Substitutions in a minibinder against a TetR family C-terminal domain

A phenylalanine on one of the target's helices stood out at the binding site, lying against three side chains of the starting binder. The target was a TetR family transcriptional regulator C-terminal domain-containing protein from Streptomyces, and the binder was a helical miniprotein of 92 residues. Every structure and outcome described here came from computation, and none was measured in an assay.

Target sequence: MSVEDLVKATGVKPGSLYSAVNTAIENAAEDDEAAAVVRGHLARLERCMTHALENAARRGRVRASLDCSGSAKLLVATCQGLMVVGKADPDEKLLRAIVDNAFLALV

Starting binder sequence: SNSLKLFLKLVFKLLEILMNKFDPEIFLDIVEKLADGEEDEEDYPEAVLKVVEENVDDDDEDDKELKKDLEKFAKETAKLVKEEEEEEEEEE

The binder's first helix placed L4, K5 and L8 against that phenylalanine, target F103, and F12 against a largely nonpolar patch around target L82 and V99. Its second helix covered target L45 and C48, while binder E25, D29 and E32 formed salt bridges with target R44. All substitutions below were in the binder, each mutant being made from the best design so far.

The mutant S3T + E25R + A35S ranked far lower than the starting design. In helix 1, S3 had only grazed target R59. In helix 2, E25 had bonded to target H41 and R44, and A35 had rested on target C48 with a backbone hydrogen bond to N55. The mutant could not be placed reliably on the target, so the loss could not be traced to one substitution. None was kept.

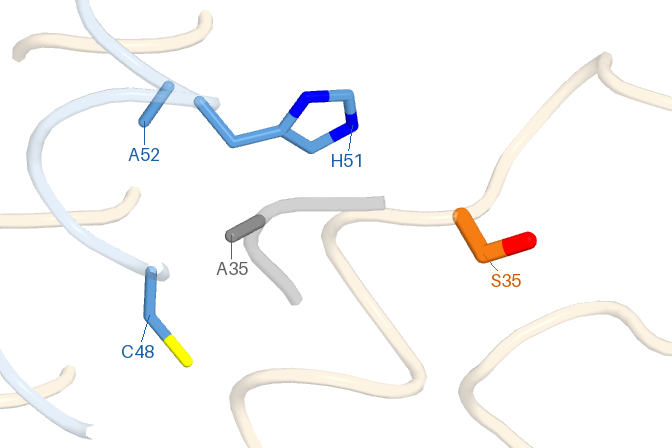
A35S, overlaid on the earlier design's pose near target C48, H51 and A52, with the old side chain gray, the new one orange and target residues blue. Each close-up shows one of several predicted models, with close polar atoms joined by dashes; the discussion ignores those that don't recur across predictions.

K5Y was predicted to be neutral. The helix 1 lysine had formed a salt bridge with target D100 and leaned on F103, whereas the tyrosine hydrogen-bonded to D100 and lay across target V99 and F103. Binder E25 also lost its hydrogen bond to target H41. Added packing may have balanced the lost polar interactions, and the starting design was retained.

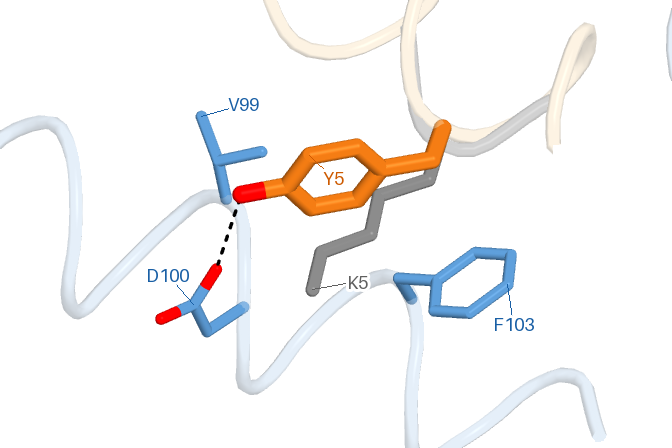
K5Y beside target V99, D100 and F103.

L80E left the ranking essentially unchanged and was not adopted. This position lay in helix 4, where neither leucine nor glutamate made lasting contact with the target, which probably explained the indifference to a new charge.

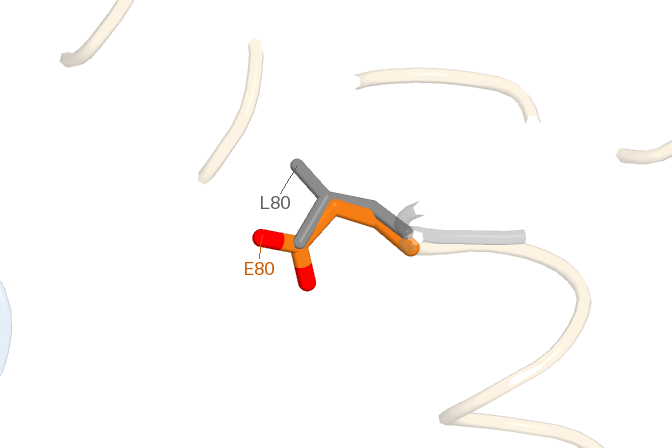
L80E, with no target residue close enough to be drawn.

With K5Y + E16L + E25K, the modelled interaction got stronger. Y5 again met target V99, D100 and F103. Further along helix 1, E16 had scarcely reached target L95, whereas leucine settled against both L82 and L95. K25 gave up the glutamate's bonds to target H41 and R44, and binder S1 gained a backbone hydrogen bond to target R61. Since K5Y alone had been neutral, replacing a charge beside two target leucines was a plausible source of the gain, although E16L was not isolated. This mutant became the best design so far.

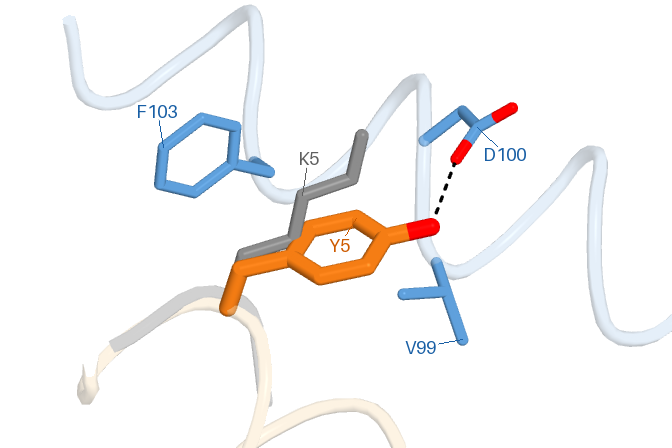
K5Y in the triple mutant, with target V99, D100 and F103.

L4G + E32N + E39M scored far below that design. L4 had nestled among target L53, A56, F103 and L106, E32 had paired with target R44 and touched C48, and the loop residue E39 had paired with target R59. No dependable binding mode emerged for the mutant. Removing a hydrophobic anchor and two salt bridges together could account for this, but their shares were unresolved.

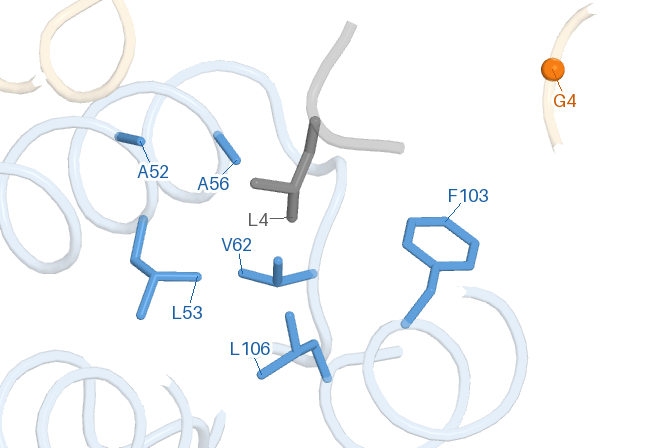
L4G, superimposed on the earlier design's pose, with target A52, L53, A56, V62, F103 and L106.

K9L scored about level with the best design so far and was set aside. The helix 1 lysine had only brushed target V99, while leucine lay against both R96 and V99. That extra contact brought no evident predicted benefit.

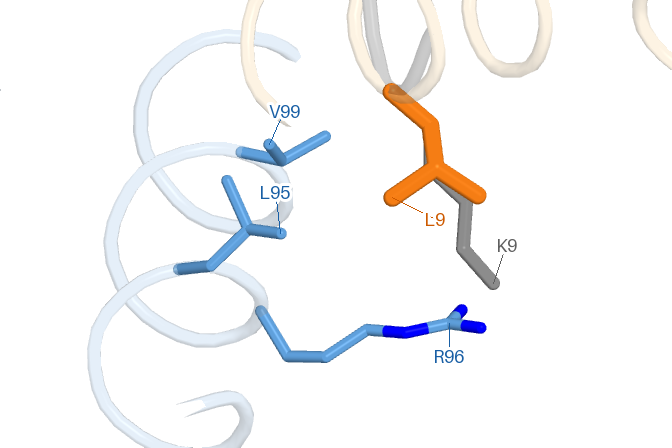
K9L near target L95, R96 and V99.

E38F was predicted to be beneficial. In the loop after helix 2, the glutamate had made only glancing contact with target A52, N55, A56 and R59. Phenylalanine packed against target N55, A56, R59 and R61, suggesting that this surface suited a nonpolar group despite its charges, as a ring can lie along arginine side chains. Binder E39 gained a salt bridge to target R61, and binder L8 and A35 reached target A102 and A52, respectively, although binder L4 drew away from target L53 and A56. E38F was carried forward.

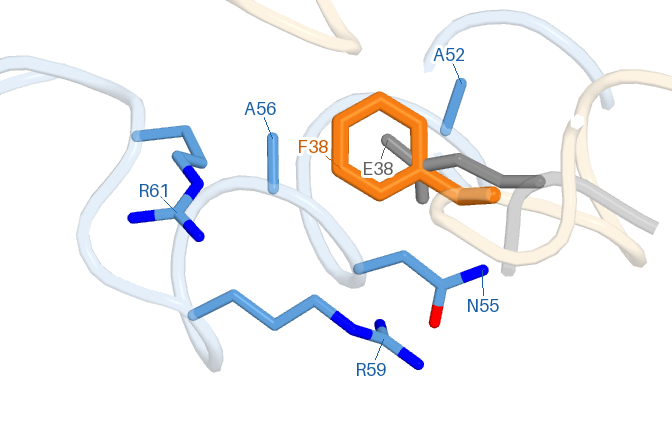
E38F with target A52, N55, A56, R59 and R61.

The combination K9L + L16P + D36N ranked lower. L9 made the same contacts as in the neutral single mutant, and N36 in helix 2 preserved the aspartate's hydrogen bond to target H51. P16, however, lost the leucine's hold on target L82 and L95, and nearby binder M19 left target G86. Proline was the likeliest cause, since it both removed packing and tends to distort helices, but it was not tested alone.

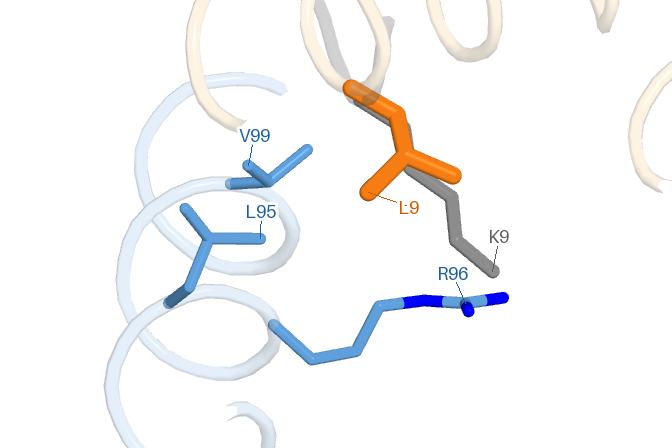
K9L in the triple mutant, beside target L95, R96 and V99.

P24R made the modelled interaction much weaker. At the start of helix 2, proline had fitted against target L17 and H41, and arginine kept only the H41 contact. Beyond the other end of that helix, binder F38 lost target N55, A56 and R59. A compact residue suited to beginning a helix had given way to a long, charged one, which may have shifted how the whole helix sat.

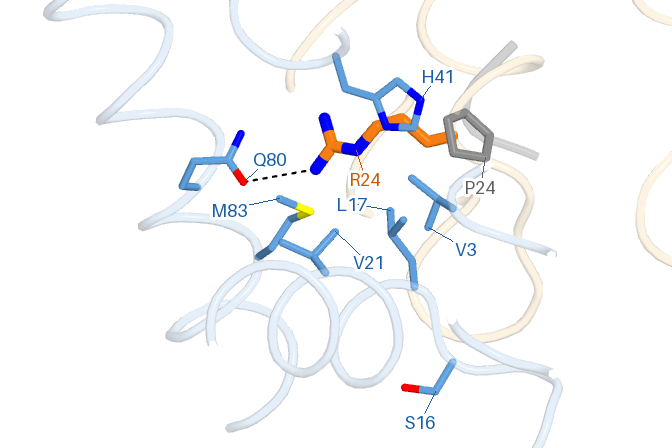
P24R among target V3, S16, L17, V21, H41, Q80 and M83.

N20E + K21Y + D40E was expected to hurt binding. All three positions lay in loops. N20 had skimmed target V12 and K87, E20 skimmed only K87, and positions 21 and 40 had no persistent target contact before or after. Elsewhere, binder N2, M19 and F38 lost target F103, G86 and N55, respectively, while other contacts formed. The local contacts did not explain the decline.

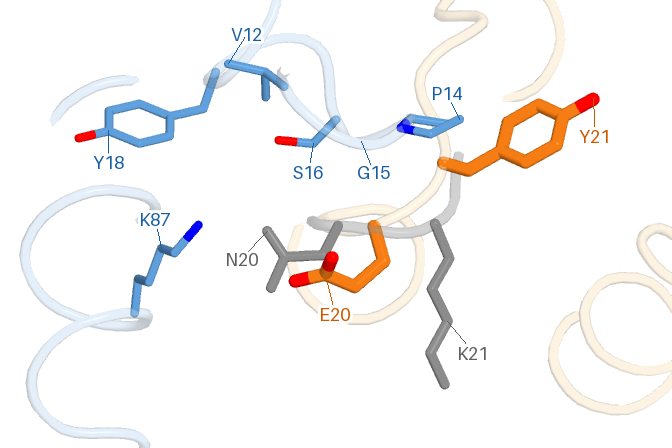
N20E and K21Y near target V12, P14, G15, S16, Y18 and K87.

K9R was predicted to be deleterious. Both side chains lay against target V99, but arginine brought its positive charge close to target R96. Because lysine and leucine had fared alike here, repulsion from the longer-reaching arginine was a reasonable explanation. Binder Y5 gained a hydrogen bond to target R96, while binder E39 lost its salt bridge to target R61.

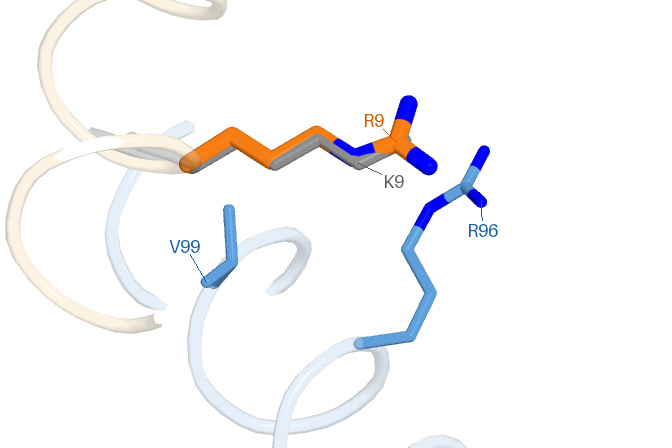
K9R alongside target R96 and V99.

K13Q + G37N + F38V ranked about the same as the best design so far and was not retained. Q13 loosened the lysine's contact with target L95, and position 37, at the end of helix 2, stayed clear of the target. V38 kept target N55 and A56 and exchanged R59 and R61 for A52, while binder L4 regained target L53 and A56. A smaller hydrophobic residue therefore appeared adequate at position 38, at least in this combination.

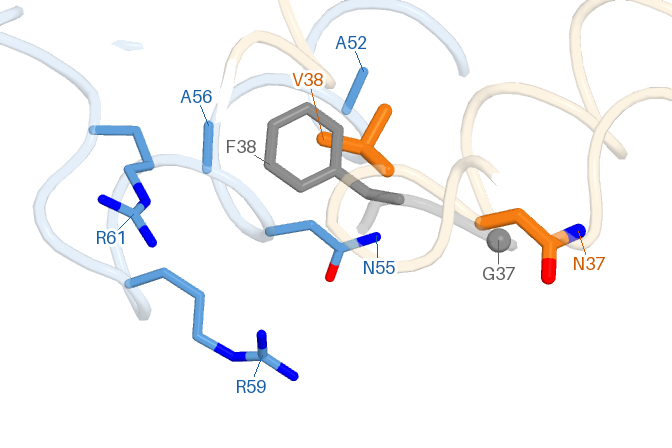
F38V and G37N with target A52, N55, A56, R59 and R61.

L15V made no appreciable difference to the modelled interaction. Valine in helix 1 touched the same target residues as leucine, namely C79, L82 and M83, so this nonpolar patch seemed to accept a shorter side chain. Leucine stayed in place.

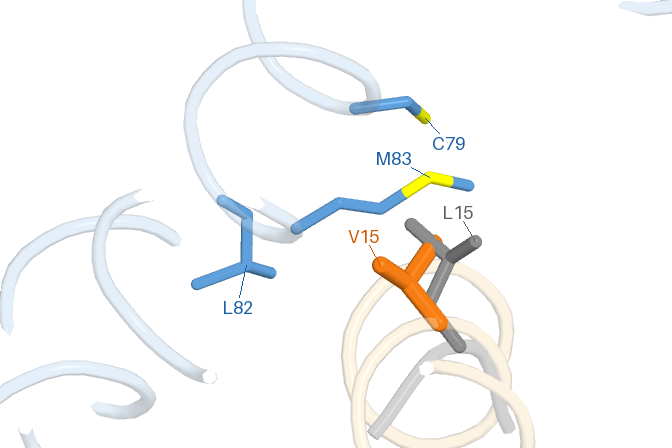
L15V against target C79, L82 and M83.

The mutant F7W + L28Q + E39D ranked far lower. F7 in helix 1 had rested on target M49 and A52, L28 in helix 2 on target H41, R44 and L45, and E39 had paired with target R59 and R61. The mutant's placement was too uncertain to assign contacts. Crowding by tryptophan, a polar amide at a packed position and the shorter reach of aspartate were all possible causes.

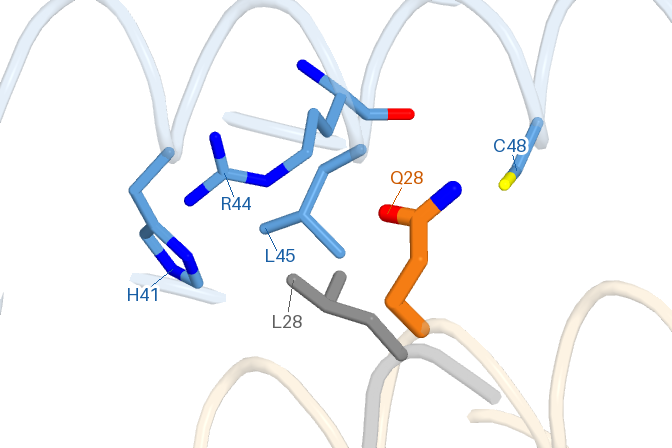
L28Q, mapped onto the earlier design's pose, with target H41, R44, L45 and C48.

L15I was expected neither to help nor to hurt, and was not carried forward. Isoleucine maintained the contacts with target C79, L82 and M83, although binder N2 lost target F103. Together with the valine result, this suggested that the exact aliphatic shape mattered little here.

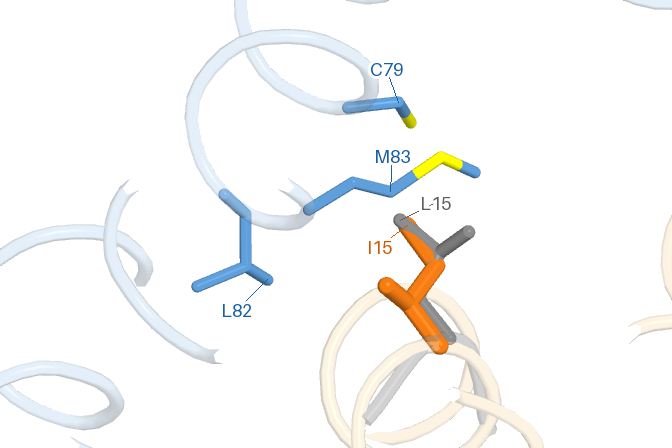
L15I against target C79, L82 and M83.

F12L + L15I + L16I scored on a par with the best design so far and did not replace it. L12 kept target L82 and V99 but traded T78, C79 and I98 for L95 and R96. I15 retained the leucine's partners, and I16 kept target L95 while exchanging L82 for E92. This face of helix 1 apparently tolerated repacking when it remained hydrophobic.

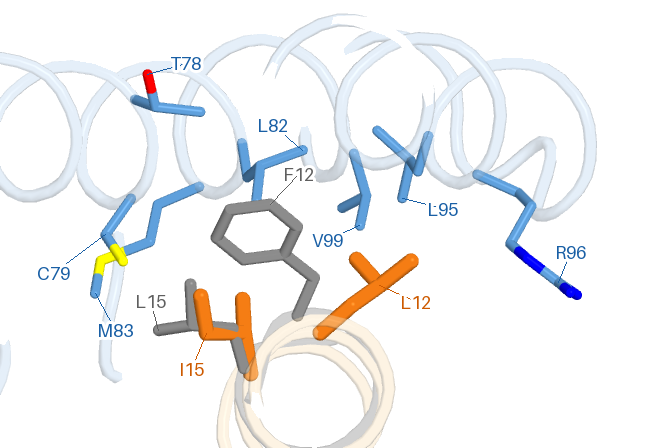
F12L and L15I with target T78, C79, L82, M83, L95, R96 and V99.

The best design overall carried K5Y + E16L + E25K + E38F. It ranked higher than the starting design, and its interface was predicted with confidence.

Final binder sequence: SNSLYLFLKLVFKLLLILMNKFDPKIFLDIVEKLADGFEDEEDYPEAVLKVVEENVDDDDEDDKELKKDLEKFAKETAKLVKEEEEEEEEEE

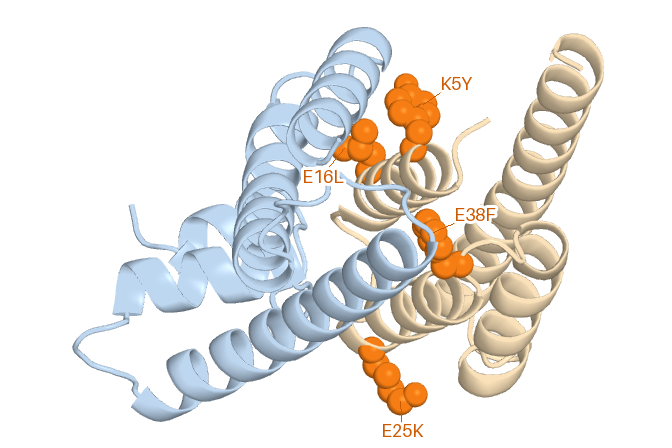
The whole final complex, with the target pale blue, the binder pale orange and side chains that differ from the start as orange spheres.

Taken together, the predictions favored a continuous hydrophobic face on binder helix 1. L4, Y5 and L8 surrounded target F103, F7 covered target M49 and A52, and F12, L15, L16 and M19 followed the target surface from T78 to K87 and across to L95 and V99. Binder position 5 accepted lysine or tyrosine, position 15 accepted leucine, valine or isoleucine, and positions 12 and 16 tolerated other hydrophobic residues in combination.

On helix 2, the favored designs kept proline at position 24, nonpolar F27, L28 and V31 over target L45 and C48, a small A35 by target A52, acidic D29 and E32 facing target R44, and a hydrogen-bonding residue at 36 for target H51. In the following loop, they had a hydrophobic residue at 38 and glutamate at 39, near target R59 and R61. The predictions disfavored arginine at binder positions 9 and 24. They also argued against proline at 16 and against stripping nonpolar side chains from 4 and 28, although that evidence came only from combined substitutions.